Q: The target is an ester cyclase, with this sequence: MRYNHANRKKKSLIRRFVQEVQNQHELQRVGEFMDTQMIDHFYDAQGMPQPNDAVEAFKKFYSGMLAAFPDLTVTIHDIITEGEKVVTYKTFHGTHQGTFKGFPPSGRKISVDVIDIFRLENGKFVEHWAVVDWMSLMQQIGAISQPEL

The starting binder is this nanobody: QVQLVESGGGLVQPGGSLRLSCAASGFTLSFLSFAWFRQAPGKEREGVSWLLTRAGLITYVDSVKDRFTISRHNANNTVYLQMNMLKPEDTAIYYCAAFTGVYIDRYGRPEYYWGQGTQVTVSS

Co-folded model of the target and the binder:
């Protein structure tokens, strides 16, 4: 039988990160949640090198997202824990008001599903994986065509 | 409750300038993020500029970039929108808005606090 208090602590940490950092945009507080040496497979999956400082890399990435989507928010649908890992199923919401990946603002609202997996150690994120529905995002802002049926 | 009062609107010729003010009360300026929105006749309200306080970011829609500047003065709890090189298409009611991200509806929308609006008219 798993210990409920250990799982509640992991879920609470993730909920605080989403609320305080991702929704309230307190980017100066990322280091309270994330180890500077966190291994982020998000970069590997995109063919990019690991950053030297994961906290600063997240701040830079999220600042870029906020520049394009100033009202960016996150709703959590589910949080699943197993061992040291926490999985979140989330939707990111926003309005395309700034240049994103070279595409000028469309003014369109976006709703993008994301799955994040964090491994936790000593109350901090130390490893991360993500699946982001980039195709849907790019279609929603009009940067690529919807597939014809 | 947060109250926002806009001022500084008026009639101006194309190429002219106006400075809009948004006086905030009921909250400290240091916790609120601010936006300027505008609504032209017969159109939906659209965002113009954002001052994302906790993120430390300022953004603008492309159509006003390099012409409009958002700023704030914490000492008098006021947010400004300096509008230069005004064009007839800038004619609208301008609204100041504030939000925190603490309250988000089921569609992911943050709760906004709105001012009453100030009219800006750009015509020859």

A: The complex structures and the effects on binding are all computed predictions, not measurements.

Q: Numbering each chain sequentially, what does Y107D in the binder's CDR3 do?

A: Predicted binding is improved, and the swap enters the baseline. Both Tyr107 and Asp107 hydrogen-bond to target His93 through their backbone. Nearby, binder Arg109 now rests against target Lys109 and binder Pro110 against target Asp71, while binder Val102 loses a backbone hydrogen bond to target Gln19. The benefit may come from how the loop settles.

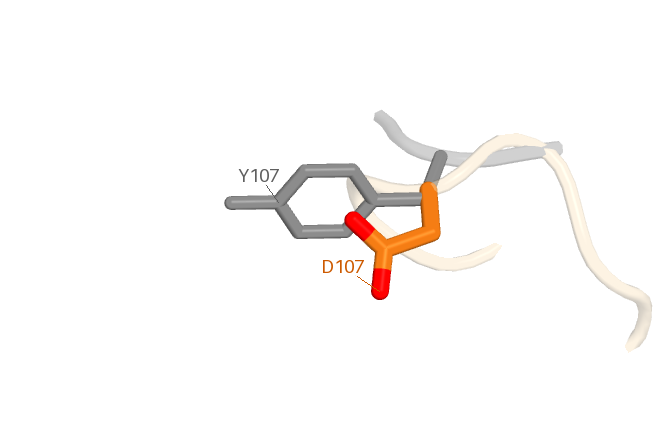
Y107D is shown with the old side chain gray and the new one orange; target residues, blue in these close-ups, are too distant to appear here. Throughout, dashed lines are the polar contacts of just the one model drawn; the text goes by what most predictions agree on, which may be fewer bonds.

Q: What about R109L, two residues along?

A: Predicted binding is essentially unchanged, so the baseline keeps Arg109. The arginine hydrogen-bonds to the backbone of target Gly94 and Ile110. Leucine cannot, but it lies against target His93, Gly94 and Lys109, and binder Asp107 gains a salt bridge to that lysine. The gains and losses seem to cancel.

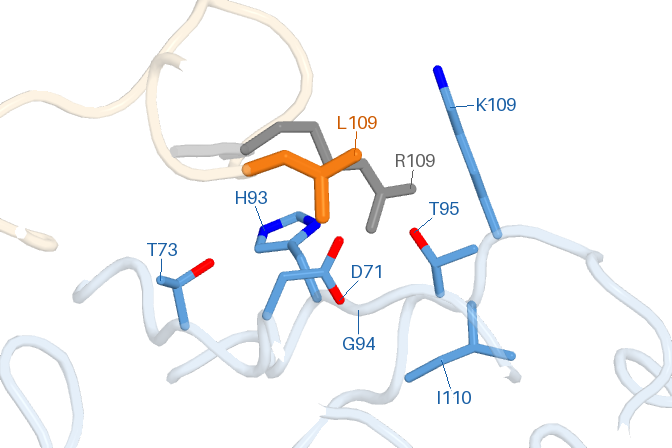
R109L is shown with target residues including His93, Gly94, Lys109 and Ile110.

Q: How does V102Y+G108P, also in CDR3, fare?

A: The pair is computed to be strongly unfavorable and is dropped. In the baseline, binder Val102 touches target Gln24, and the Gly108 backbone hydrogen-bonds to target Thr73. The variant cannot be placed reliably on the target. Proline restricts the backbone and lacks an amide hydrogen, which could disrupt that bond, but either swap might be responsible.

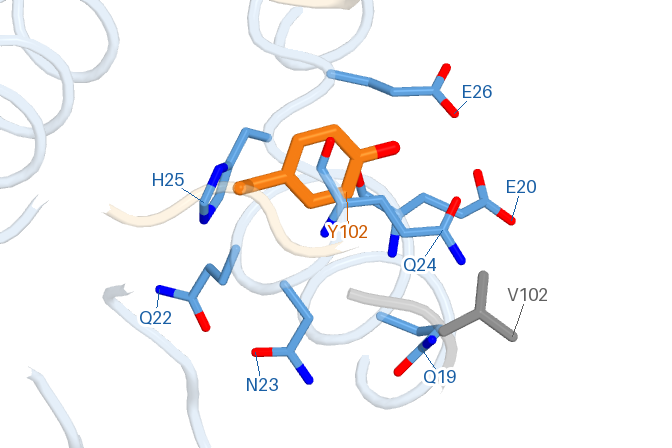
V102Y is laid onto the earlier design's pose, near target Gln19, Asn23 and Gln24.

Q: And A55L+G108H, spanning CDR2 and CDR3?

A: Predicted binding is greatly reduced, and neither swap is kept. Binder Ala55 normally pairs its backbone with that of target His25 and touches target Leu27, while Gly108 bonds to target Thr73. Both positions receive much larger side chains, and no dependable binding arrangement emerges. This step cannot separate their effects.

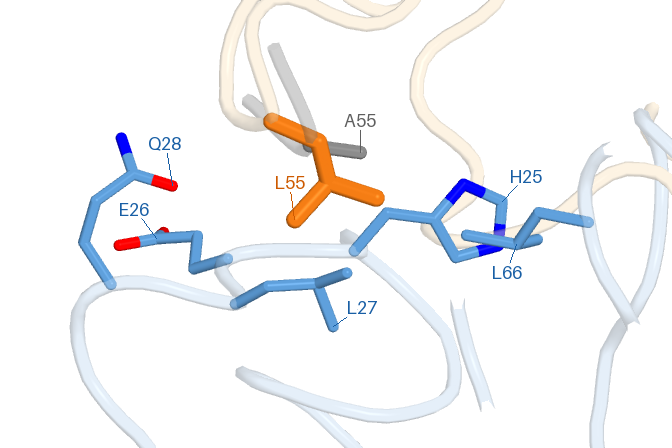
A55L is overlaid on the earlier design's pose, beside target His25, Leu27 and Leu66.

Q: What does A55L do alone?

A: It too sharply reduces predicted binding and is discarded. The binder's placement is again uncertain. Leucine may be too large to fit where the binder backbone meets target His25. This swap is enough to account for the previous result, which leaves the effect of G108H unknown.

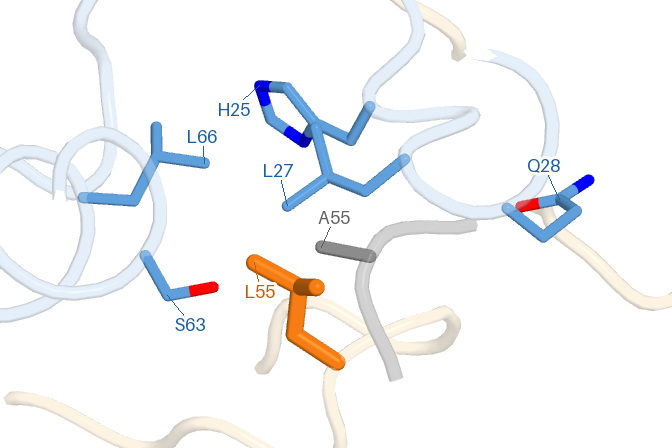
A55L is shown with target His25, Leu27, Gln28, Ser63 and Leu66.

Q: What happens with T100P in CDR3?

A: This step is computed to be unfavorable, so Thr100 stays. The threonine only grazes target Asn23 and Gln24, and proline makes no consistent contact. Binder Tyr112 gains a hydrogen bond to target Asp71, but Asp107 loses its backbone bond to target His93. Those distant changes suggest that proline reshapes the loop.

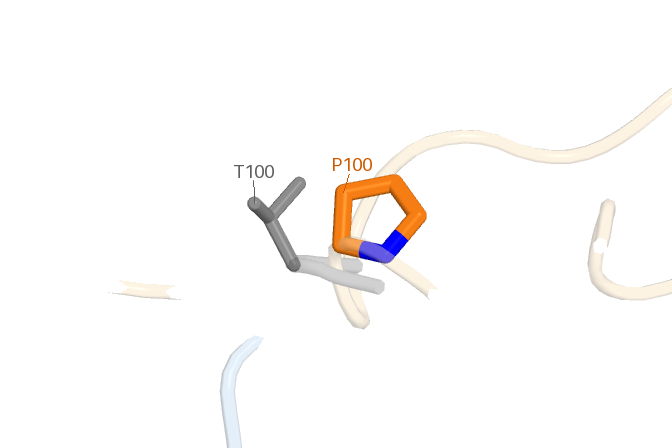
T100P is shown, with no target residue near enough to draw.

Q: Back in CDR2, how does A55V compare?

A: It leaves predicted binding about the same, and Ala55 is retained. Valine touches target Leu27 and Leu66 but gives up the backbone bond to His25. Binder Arg54 shifts its hydrogen bond to the backbone of target Gln24, Leu57 gains contact with target Ala67, and Asp107 loses its bond to target His93. The site appears to accommodate valine through small adjustments, though not the longer leucine.

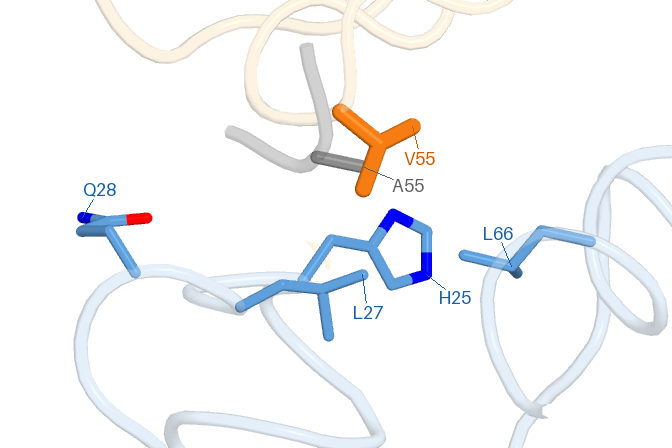
A55V is shown among target His25, Leu27, Gln28 and Leu66.

Q: What comes of G108Y+P110E in CDR3?

A: Predicted binding is greatly reduced, and the baseline stands. Binder Gly108 bonds to target Thr73, and Pro110 sits against target Asp71 and Thr73, whereas the variant has no trustworthy docked position. Tyrosine might crowd the target strand, or glutamate might repel Asp71, but neither swap is tested separately.

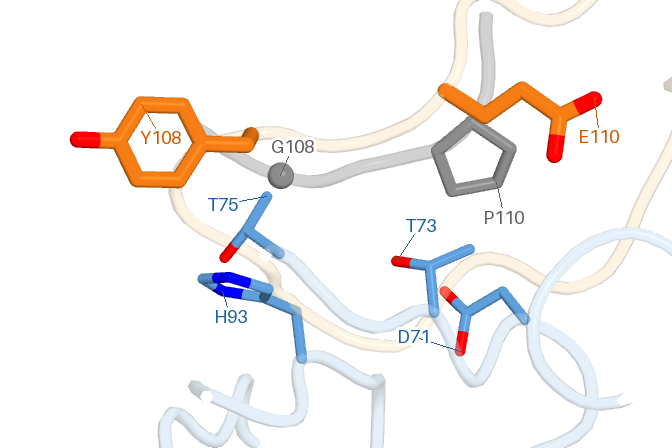
G108Y+P110E is laid onto the earlier design's pose, with target Asp71, Thr73, Thr75 and His93.

Q: What about R54K+G101N, in CDR2 and CDR3?

A: Together they improve predicted binding, and both join the baseline. Binder Lys54 preserves the arginine's salt bridge to target Glu26 but lets go of Gln24. Where Gly101 offers a backbone bond to target Gln19, Asn101 hydrogen-bonds to target His25 and the backbone of Asn23 and Leu72, and fits against Asn23 and Thr73.

Elsewhere, binder Phe37, Phe99 and Arg109 gain contacts with target Gln97, Asp71 and Ser111, respectively, while binder Ala55, Val102 and Ile104 lose some packing. Asparagine's amide can both donate and accept hydrogen bonds, which plausibly suits this polar patch, but the credit belongs to the pair.

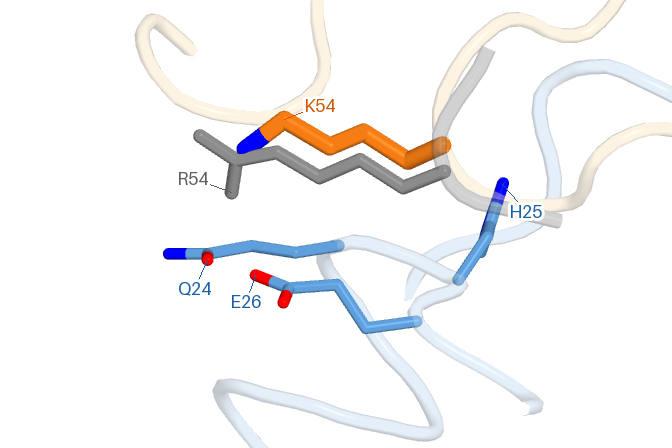
R54K is shown beside target Gln24, His25 and Glu26.

Q: What does Y112A do, toward the end of CDR3?

A: It is computed to be highly unfavorable and is not kept. Binder Tyr112 both leans on target Asp71 and hydrogen-bonds to it. A methyl side chain has neither the reach nor the hydroxyl, and the prediction no longer settles on a reliable complex. The tyrosine looks like an anchor.

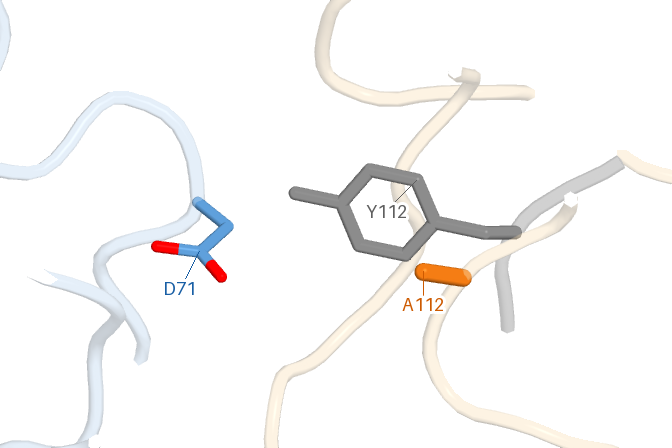
Y112A is shown with target Asp71.

Q: And Y112K at the same position?

A: Predicted binding is again greatly reduced, so Tyr112 remains. Lysine could in principle pair with target Asp71, yet it finds no lasting partner. Binder Leu32 and Val102 pick up contacts, but Phe37 leaves target Gln97, Leu57 leaves target Ser63, and Asn101 loses its bond to target Asn23. A positive charge apparently cannot replace the ring and its hydroxyl.

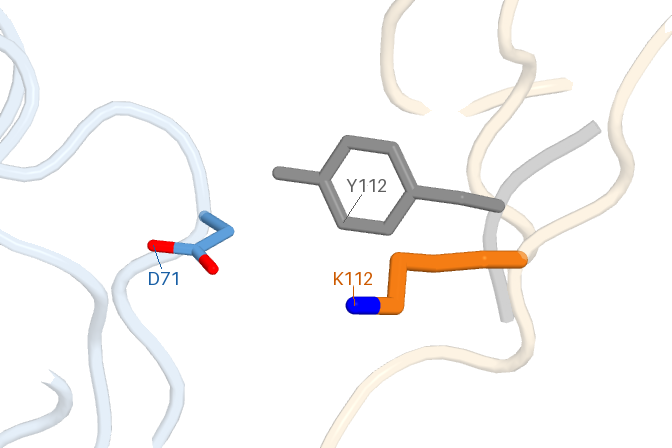
Y112K is shown with target Asp71.

Q: How does the nearby P110K fare?

A: This swap brings a large reduction in predicted binding and is dropped. Like the proline, lysine touches target Asp71, and it adds a hydrogen bond to the backbone of target Asn23. However, binder Asn101 loses its hold on Asn23, and Asp107 its bond to target His93. Lysine may compete with Asn101, while losing proline may loosen the loop.

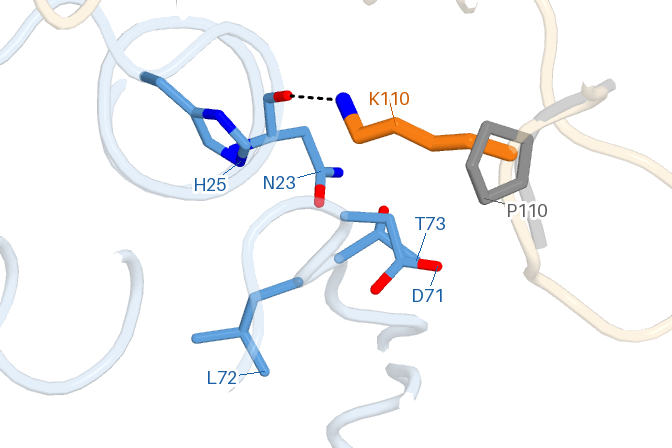
P110K is shown with target Asn23, His25, Asp71, Leu72 and Thr73.

Q: What is the effect of N101W in CDR3?

A: Predicted binding is reduced, and the baseline keeps Asn101. Tryptophan spreads over target Asn23, His25, Asp71 and Thr73 and bonds to Gln19, Leu72 and Thr73, but lacks the asparagine's hydrogen bonds to Asn23 and His25. Although binder Arg109 gains a salt bridge to target Asp71, binder Phe37, Leu57 and Phe99 all lose contacts. The bulky ring may win local packing at the expense of the wider fit.

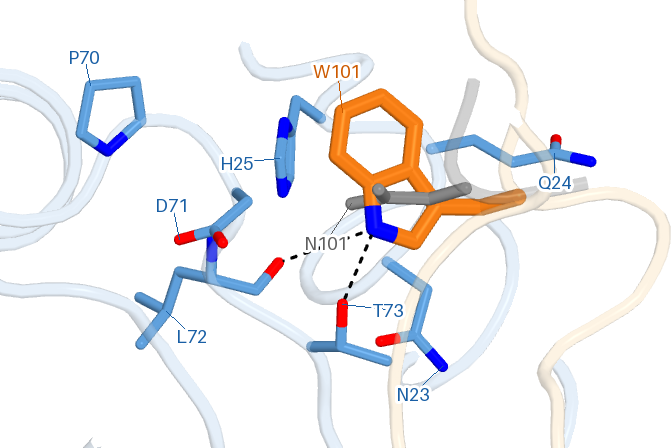
N101W is shown with target residues including Asn23, His25, Asp71 and Thr73.

Q: What about I104V in the same loop?

A: Predicted binding is effectively unchanged, and Ile104 stays. Either side chain only brushes target Thr73, so removing one carbon probably matters little. Binder Lys54 gains a hydrogen bond to target Gln24, without evident benefit.

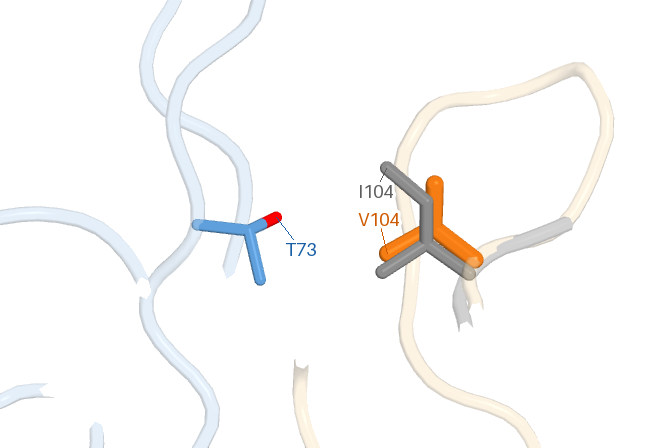
I104V is shown near target Thr73.

Q: What does F31E in CDR1 do?

A: It is computed to be favorable and is carried forward. Binder Phe31 has no regular contact with the target, and Glu31 only skims target Gln24. Binder Pro110 gains contact with target Thr73, but these small changes do not clearly explain the improvement.

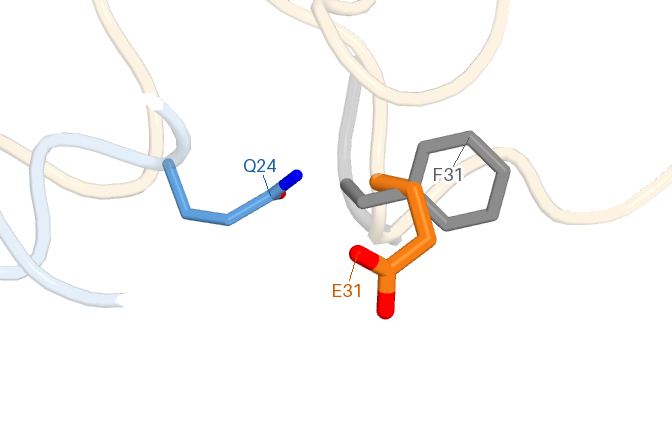
F31E is shown near target Gln24.

Q: Which design is best overall?

A: The one carrying F31E+R54K+G101N+Y107D, whose predicted binding is greatly improved over the start and whose interface is modelled with confidence. Its sequence is: QVQLVESGGGLVQPGGSLRLSCAASGFTLSELSFAWFRQAPGKEREGVSWLLTKAGLITYVDSVKDRFTISRHNANNTVYLQMNMLKPEDTAIYYCAAFTNVYIDRDGRPEYYWGQGTQVTVSS

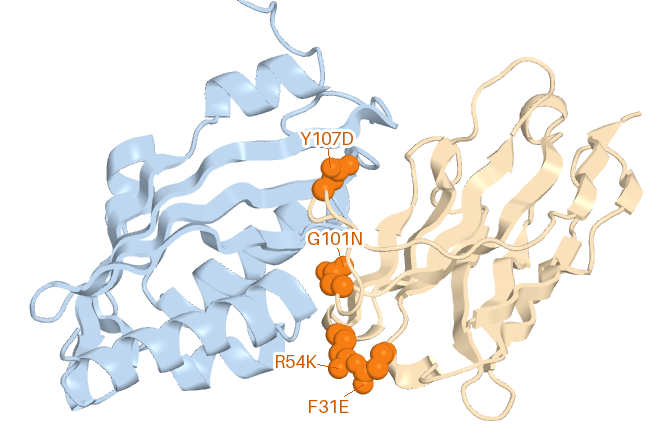
The whole final complex is shown with the target pale blue, the binder pale orange and the side chains that differ from the start as orange spheres.

Q: What does this target want from a binder?

A: The predictions favor a CDR3 rich in hydrogen bonds, many involving backbone atoms. That means a compact polar Asn101 against target Asn23 and His25, the backbones of Asp107 and Gly108 against target His93 and Thr73, and Pro110 and Tyr112 on target Asp71. Binder Arg109 bonds to target Gly94, Ile110 and Ser111, although leucine does about as well in an earlier baseline.

In CDR2, they favor a positive residue at 54 facing target Glu26 and a small one at 55 beside target His25. Binder Trp50, Leu52 and Phe99 cover target Pro70, Leu57 meets target Ser63 and Leu66, and framework Phe37 meets target Gln97, though no swap tests these. At the edge, glutamate is preferred to phenylalanine at binder position 31, and 104 accepts isoleucine or valine.

The binder changes to avoid are leucine at 55, proline at 100, tryptophan at 101, lysine at 110, and alanine or lysine at 112. Keeping Gly108 is prudent, although its replacements appear only alongside other swaps.